# Designing a nanobody against a DUF4440 protein

The target is a DUF4440 domain-containing protein from Actinomycetota, possibly a single domain of it.

Target sequence: MNDTKQSAEDLAILAQLNNDYVHSDQFNDVQRFSEFLAEDFIVQTPGVTRNREEFLEYIAKPRPFKDLAVHDVNIRILSDVALIHARATYTMLDDGVHQEALYTDTYQKREGTWVCVAACAIAPGA

Starting nanobody (VHH): DVQLVESGGGLVQPGGSLRLSCAASESSFIPSIMAWYRQGPGEQRELVAVIQTNGDAVYADSVKGRFTISRDNAKNMVYLLMSNLRPEDTAVYYCNRLNQTPWGQGTQVTVSS

The two are predicted to dock like this:
Amino acid sequence: MNDTKQSAEDLAILAQLNNDYVHSDQFNDVQRFSEFLAEDFIVQTPGVTRNREEFLEYIAKPRPFKDLAVHDVNIRILSDVALIHARATYTMLDDGVHQEALYTDTYQKREGTWVCVAACAIAPGA
Amino acid sequence: DVQLVESGGGLVQPGGSLRLSCAASESSFIPSIMAWYRQGPGEQRELVAVIQTNGDAVYADSVKGRFTISRDNAKNMVYLLMSNLRPEDTAVYYCNRLNQTPWGQGTQVTVSS
Repeated sequence: MNDTKQSAEDLAILAQLNNDYVHSDQFNDVQRFSEFLAEDFIVQTPGVTRNREEFLEYIAKPRPFKDLAVHDVNIRILSDVALIHARATYTMLDDGVHQEALYTDTYQKREGTWVCVAACAIAPGA
Repeated sequence: DVQLVESGGGLVQPGGSLRLSCAASESSFIPSIMAWYRQGPGEQRELVAVIQTNGDAVYADSVKGRFTISRDNAKNMVYLLMSNLRPEDTAVYYCNRLNQTPWGQGTQVTVSS
């Protein structure tokens, strides 16, 4: 088994998970999140920390934004941990203002499967 | 949706070189993470190389040291420079945003003396 081949496959998997995260966030896909968020998942955004269950409840509500897209994705695999850095853009439904945020999500390979253990975003205040 | 168009394939002798290109048919954006895949006769499609926006690249063992993936973000282009080609590199090559439909037509690379 060659570490380089494994890293390429892991990079592809992590990139797909990032796409799934973004899609699930925009379209209330609680089922998909439940498949790759770790049981001990936490998410931090300005002023708010949510655990897995609080986050899934939050995602189930109507999304206050549209046109969620991600840019400048950089995935760094650090052994069995991976960091996904990116810049998100979206438009707030209440005032039409275009927003962006930088985020770093942390994944861990547990029993051969990548799961999201943490997410952190810096976003403009609402 | 964005359609990716591969080009640059052809017939080449063992030891030769080719450069493949990948362009979006519309939109000025190539996705942040792009890959080249290949499918040989009677084989499943396999990942060849992956490149991120910042130029970081990872390669399959079978091509490491011989192939170089690169991108020109200003032109929205992704390339695969293939050097020291071998008969086993014969395949249809595809660029893709990591195993996402739709796939393009691909570009045929044939390595034969």

The site combines the target's N-terminal loop (Thr4 to Ser7), the following helix (including Ala8, Leu11, Ala12 and Ala15), and a stretch of strand and loop from His71 to Ile75. Numbering is sequential along each chain, with no antibody scheme.

All structures and binding effects here are a prediction model's presumably reasonable guesses, and none is measured. Each step edits the parent sequence, meaning the best binder so far.

## 1. Ser32Leu + Ile33Phe + Thr53Pro

In the binder's CDR1, Ser32 hydrogen-bonds to the backbone of target Asp72 and Val73, and Ile33 rests against Val73 and Ile75. Thr53, in CDR2, grazes Val73. Computed binding goes down, and the model finds no reliable placement for the variant. Losing the serine hydroxyl may matter, but the three effects cannot be separated.

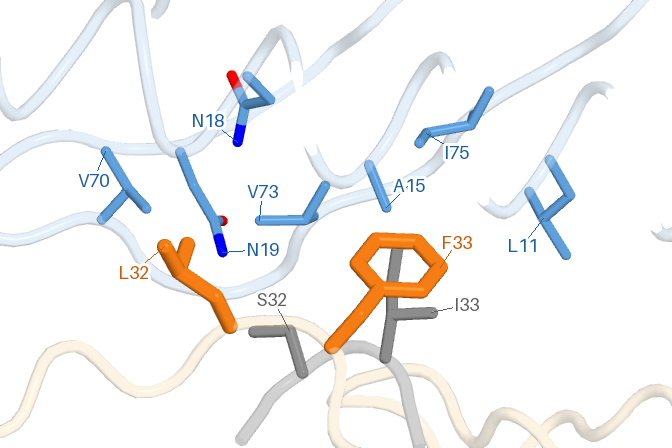
Ile33Phe and Ser32Leu, with old side chains gray, new ones orange, and target Leu11, Ala15, Asn18, Asn19, Val70, Val73 and Ile75 blue. The close-ups each come from a single predicted structure, whose polar contacts are dashed; a bond that most other predictions lack is treated as absent in the text.

## 2. Pro31Glu + Thr53Leu + Val58Gly

Pro31 in CDR1 has no lasting contact, Thr53 grazes target Val73, and Val58 in CDR2 lies against target Ser7, Ala8 and Leu11. Predicted binding is much stronger, and this becomes the parent sequence.

Glu31 stays free, Leu53 brushes target Asp72, and Gly58 makes only light contact. Binder Tyr59 gains a backbone-to-backbone hydrogen bond with target Ala8, which binder Val50 now also meets. Binder Ser32, Ile33 and Gln52 lose contacts with target Asp72, Val73 and Leu11, respectively. Removing the valine side chain plausibly lets the backbones approach, though this step isolates no edit.

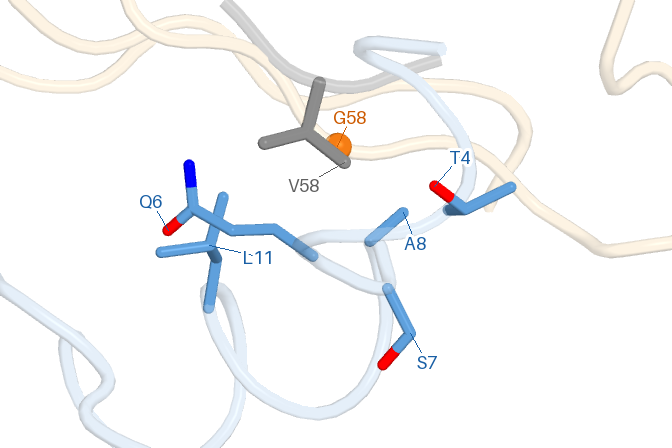
Val58Gly beside target Thr4, Gln6, Ser7, Ala8 and Leu11.

## 3. Ser32His

Binder Ser32 now has no consistent partner on the target. With histidine, computed binding is about the same, and the parent sequence stays. The ring finds no partner either, suggesting that this position has moved to the margin of the interface.

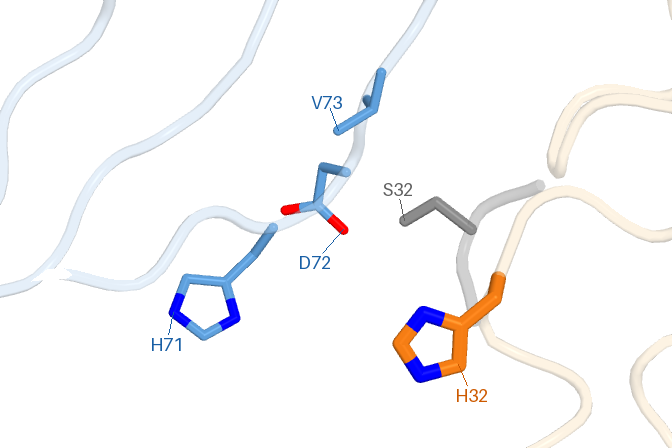
Ser32His with target His71, Asp72 and Val73.

## 4. Gln100Lys

Gln100, in CDR3, lightly touches Gln16 on the target helix. The edit is expected to make little difference and is not kept. Lysine brushes target Asn19 instead, while binder Ile33 regains target Val73. Trading one glancing polar contact for another probably counts for little.

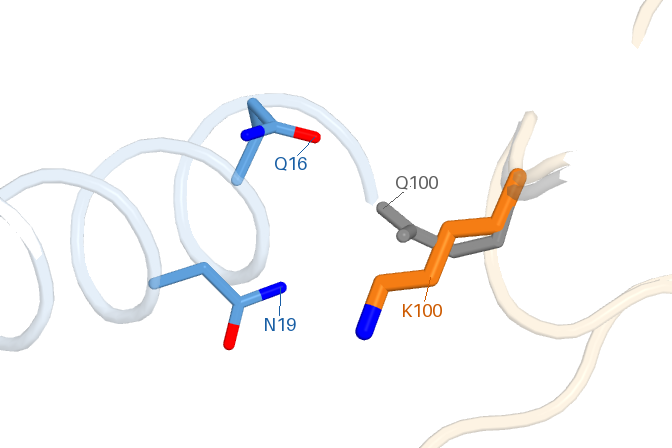
Gln100Lys near target Gln16 and Asn19.

## 5. Ser32Lys

The binder's unengaged Ser32 is swapped for a long, positively charged side chain. Predicted binding holds roughly level, so serine remains. Lysine just reaches target Val70, apparently too loosely to contribute.

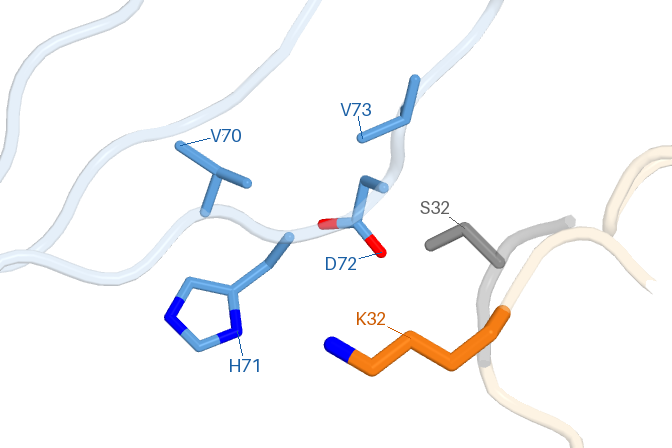
Ser32Lys alongside target Val70 to Val73.

## 6. Ser32Ile + Gln52Asn + Leu53Pro

In CDR2, Gln52 lies against target Ile75 and hydrogen-bonds to its backbone, while Leu53 skims target Asp72. Binder Ser32 is free. By the model, the variant is far less likely to bind, and no dependable pose emerges. Asparagine may be too short for the hydrogen bond, or proline may distort the loop, but neither is tested alone.

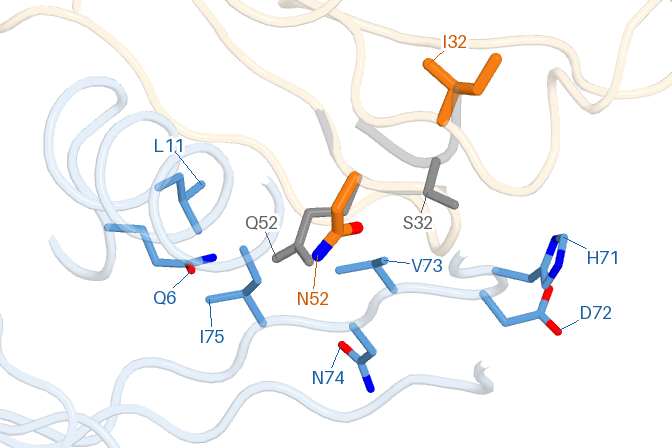
Gln52Asn and Ser32Ile laid onto the parent's pose, with target Gln6, Leu11 and His71 to Ile75.

## 7. Gly58Ile

Binder Gly58 sits lightly against target Gln6, Ser7, Ala8 and Leu11. Computed binding goes down sharply. Isoleucine does contact Ser7 and Ala8, but the pose shifts, and Ala8 loses both its packing with binder Val50 and its backbone bond to binder Tyr59. The added side chain seems to wedge the chains apart.

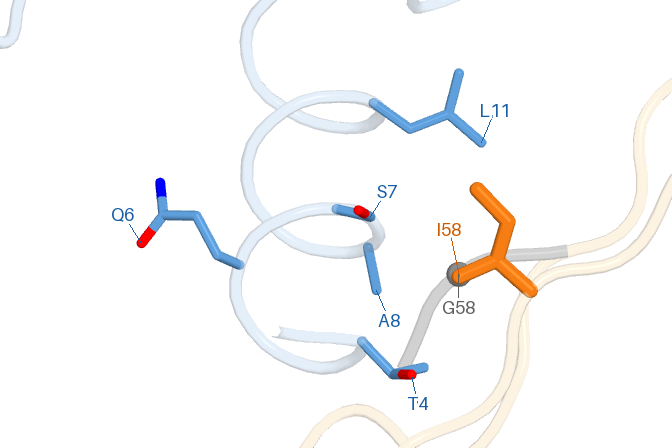
Gly58Ile with target Thr4, Gln6, Ser7, Ala8 and Leu11.

## 8. Ser32Gly + Ala57Val + Leu98Gly

Binder Ser32 is free, Ala57 in CDR2 grazes target Gln6 and Leu11, and Leu98 in CDR3 leans on target Ala12. Together the edits are expected to hurt.

Both glycines make only faint contacts, and Val57 has none that persists. The binder shifts, losing the bond from its Tyr59 to target Ala8. Its Glu31 now meets target His71 and forms a backbone bond with Asp72, bringing two negative charges close. The lost bond and the repulsion could both contribute, with no single edit clearly responsible.

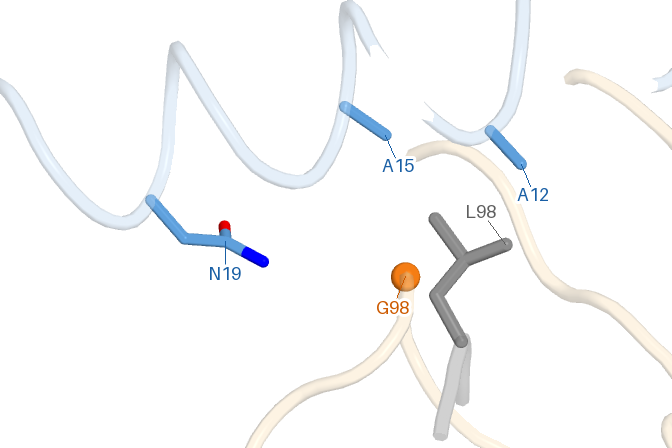
Leu98Gly facing target Ala12, Ala15 and Asn19.

## 9. Ile33Phe

Binder Ile33 rests against target Ile75 alone. Computed binding goes up, and the edit joins the parent sequence. Phenylalanine keeps that contact and adds target Ala15 and Val73, so its broad ring likely covers a hydrophobic patch between helix and strand. The same edit is part of the unfavorable combination in step 1, a reminder that companion edits and background matter.

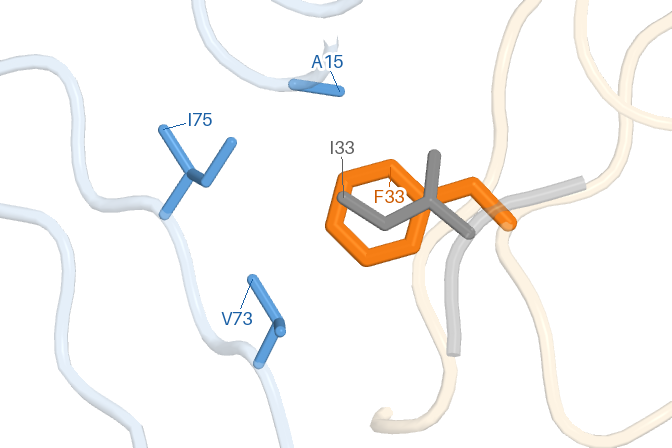
Ile33Phe among target Ala15, Val73 and Ile75.

## 10. Leu98Phe

Binder Leu98 contacts Ala12 on the target helix. Predicted binding is weaker with phenylalanine, even though the ring reaches both Ala12 and Ala15. The contacts do not explain the drop, although the ring may be too bulky to sit comfortably here.

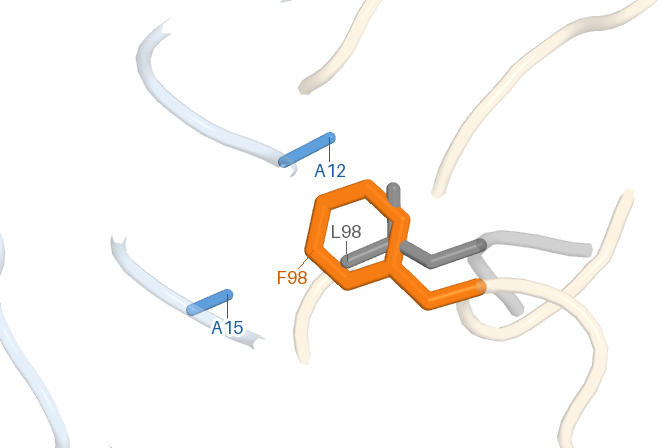
Leu98Phe opposite target Ala12 and Ala15.

## 11. Phe33Tyr + Val50Ser + Leu53Thr

Binder Phe33 covers target Ala15, Val73 and Ile75. In CDR2, Val50 meets target Ala8 and Leu11, and Leu53 brushes Asp72. The model rates this variant much less likely to bind and cannot place it with confidence. Each edit introduces a hydroxyl, and burying those at 33 and 50 against nonpolar side chains is probably costly.

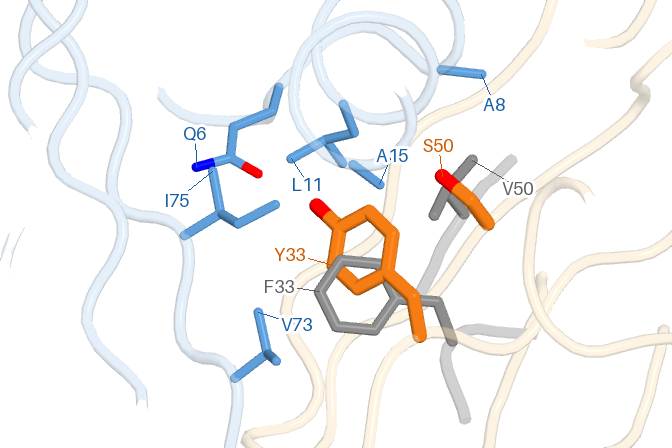
Phe33Tyr and Val50Ser with target Gln6, Ala8, Leu11, Ala15, Val73 and Ile75.

## 12. Phe33Tyr

Here the only change is a hydroxyl on the binder ring that spans target Ala15, Val73 and Ile75. It is expected to hurt. Tyrosine keeps the same partners, so the cost may come from taking its hydroxyl out of water without a replacement hydrogen bond. The drop is smaller than in step 11, implicating the other edits there too.

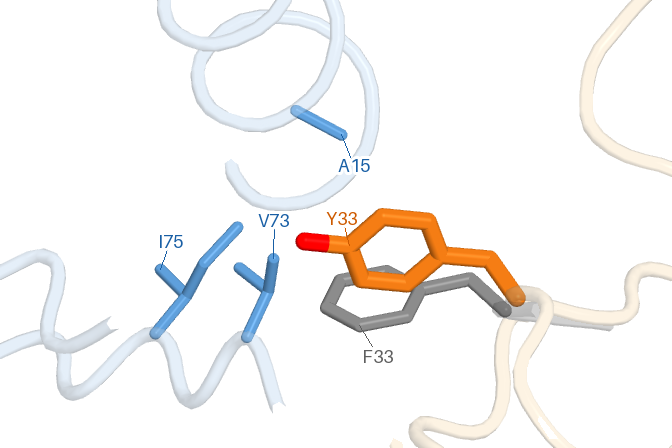
Phe33Tyr beside target Ala15, Val73 and Ile75.

## 13. Phe33Arg

A flexible, charged side chain replaces binder Phe33 on the same nonpolar target patch. Predicted binding is far weaker. The nanobody adopts a different pose, with arginine lying along target Leu11 and hydrogen-bonding to the Ile75 backbone. The patch presumably offers nothing to offset a buried charge.

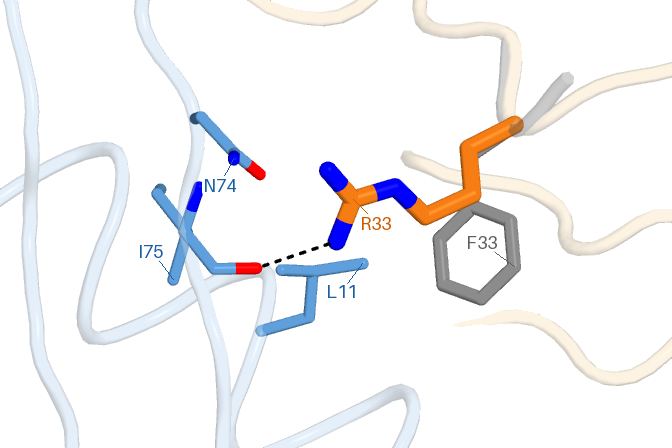
Phe33Arg with target Leu11, Asn74 and Ile75, the old binder laid onto the new pose.

## 14. Gly58Tyr

Binder Gly58 skims the junction of the target's loop and helix. With tyrosine, computed binding goes down. The ring settles on target Ala8 and Leu11, and binder Gln52 also reaches Leu11. However, hydrogen bonds from binder Asn54 to target Asn74 and between the backbones of binder Tyr59 and target Gln6 disappear. The extra packing apparently cannot repay them.

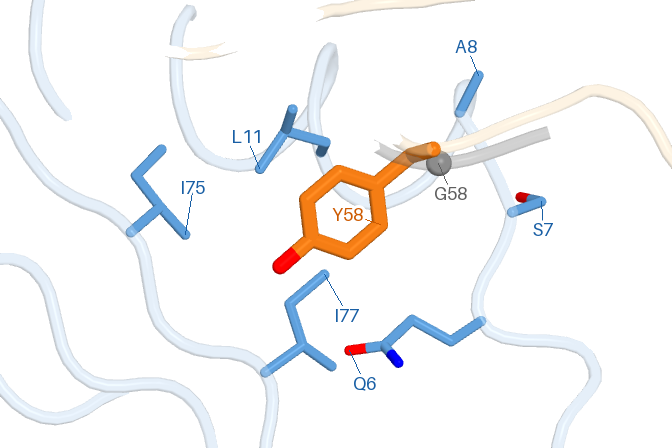
Gly58Tyr near target Gln6, Ser7, Ala8, Leu11, Ile75 and Ile77.

## 15. Gly58Val

This edit restores the starting residue where binder Gly58 grazes target Gln6, Ser7, Ala8 and Leu11. Predicted binding is much weaker. Valine presses against those residues and binder Gln52 gains Leu11, but binder Tyr59 loses its backbone bonds to both Gln6 and Ala8. The reversal supports glycine as a major source of the gain in step 2, probably by making room for backbone pairing.

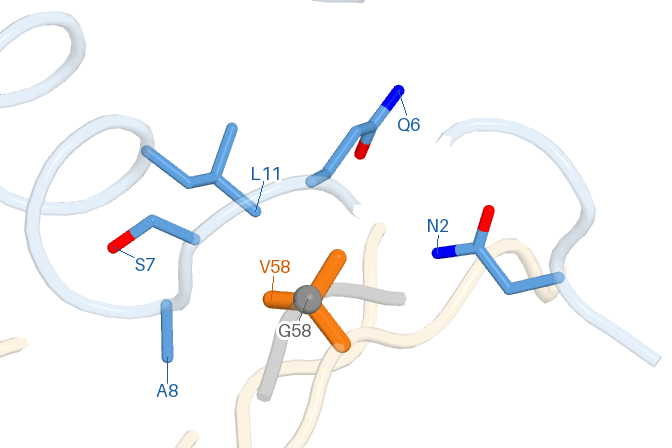
Gly58Val with target Asn2, Gln6, Ser7, Ala8 and Leu11.

## 16. Val50Tyr

Binder Val50 nestles against target Ala8 and Leu11. Tyrosine is expected to hurt badly, and the model gives no trustworthy pose. A space suited to valine is likely too tight for an aromatic ring.

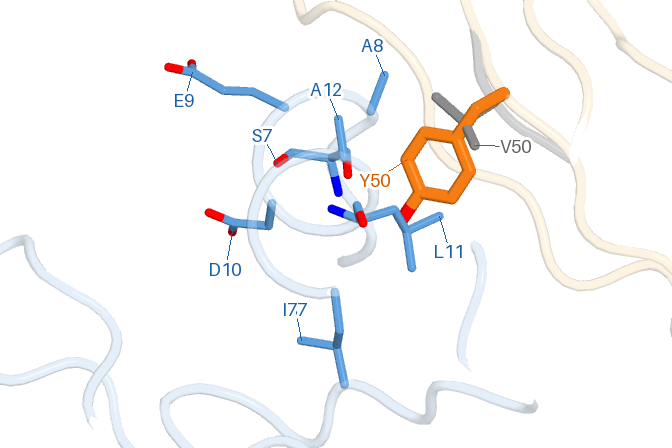
Val50Tyr laid onto the parent's pose, with target Ser7 to Ala12 and Ile77.

## 17. Leu98Val

Binder Leu98 leans on target Ala12. With valine, the design is more likely to bind, by the model, and becomes the parent sequence. Valine also meets Ala12, so contacts alone do not explain the gain. A shorter, less flexible side chain may fit the helix more easily, consistent with the result for phenylalanine.

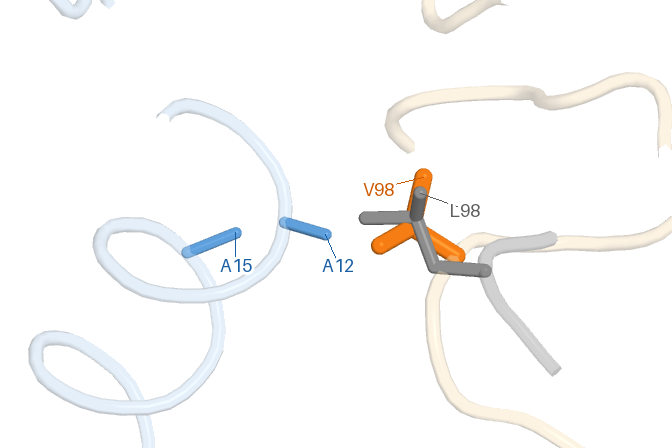
Leu98Val facing target Ala12 and Ala15.

## 18. Glu31Gly

Binder Glu31 makes only glancing contact with target His71. Computed binding is essentially unchanged, and glutamate stays. Glycine has no lasting contact, which suggests that the acidic side chain contributes little.

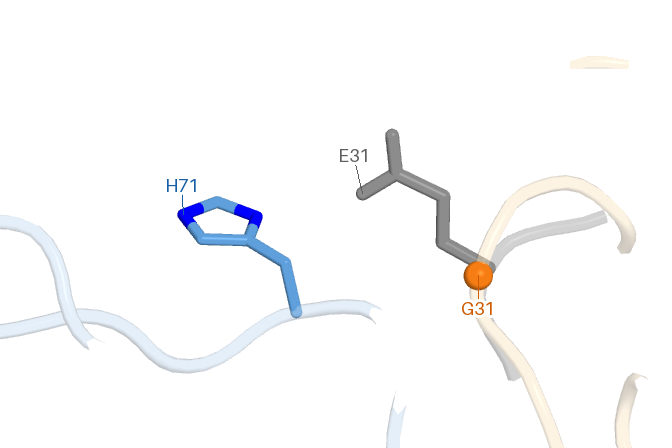
Glu31Gly next to target His71.

## 19. Val50Ile + Leu53Arg + Asp56Ile

In CDR2, Val50 contacts target Ala8 and Leu11, Leu53 now rests on Asp72 and Val73, and Asp56 brushes Gln6 and Asn74. Predicted binding is weaker. Ile50 adds target Ala12, Arg53 forms a salt bridge with Asp72, and Ile56 remains peripheral. Crowding at 50 or lost leucine packing might outweigh these additions, but the cause is unresolved.

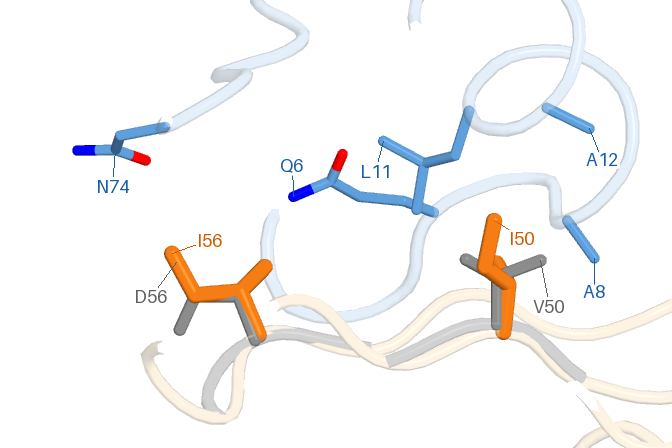
Val50Ile and Asp56Ile with target Gln6, Ala8, Leu11, Ala12 and Asn74.

## The resulting design

The best design comes from step 17 and carries Pro31Glu + Ile33Phe + Thr53Leu + Val58Gly + Leu98Val. Its predicted binding is far stronger than the starting nanobody's, and its interface is modelled confidently.

Final sequence: DVQLVESGGGLVQPGGSLRLSCAASESSFIESFMAWYRQGPGEQRELVAVIQLNGDAGYADSVKGRFTISRDNAKNMVYLLMSNLRPEDTAVYYCNRVNQTPWGQGTQVTVSS

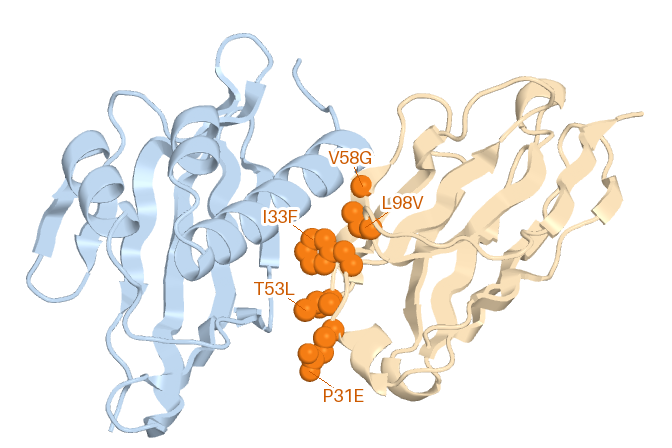
The whole final complex, with the target pale blue, the binder pale orange, and side chains that differ from the start as orange spheres.

## What this target wants

The predictions favor close backbone pairing between binder Tyr59 and target Gln6 and Ala8, with glycine at binder position 58 leaving room. Nearby, binder Gln52, Asn54 and Ala57 hydrogen-bond to target Ile75, Asn74 and Gln6, respectively.

Around these bonds, the model prefers nonpolar binder side chains of fitting size: phenylalanine at 33 across target Ala15, Val73 and Ile75, and compact valines at 50 and 98 against the helix. Binder Leu53 covers target Asp72 and Val73, and binder Asn99 bonds to the Ala12 backbone. Framework Leu47 and Lys64 meet target Ala8 and Lys5. The single edits at binder positions 31, 32 and 100 change little.

The predictions disfavor bulk at 58, especially β-branched valine or isoleucine, aromatic rings at 50 or 98, and a hydroxyl or positive charge at 33. Extra side-chain contact is not expected to help when it costs the backbone hydrogen bonds.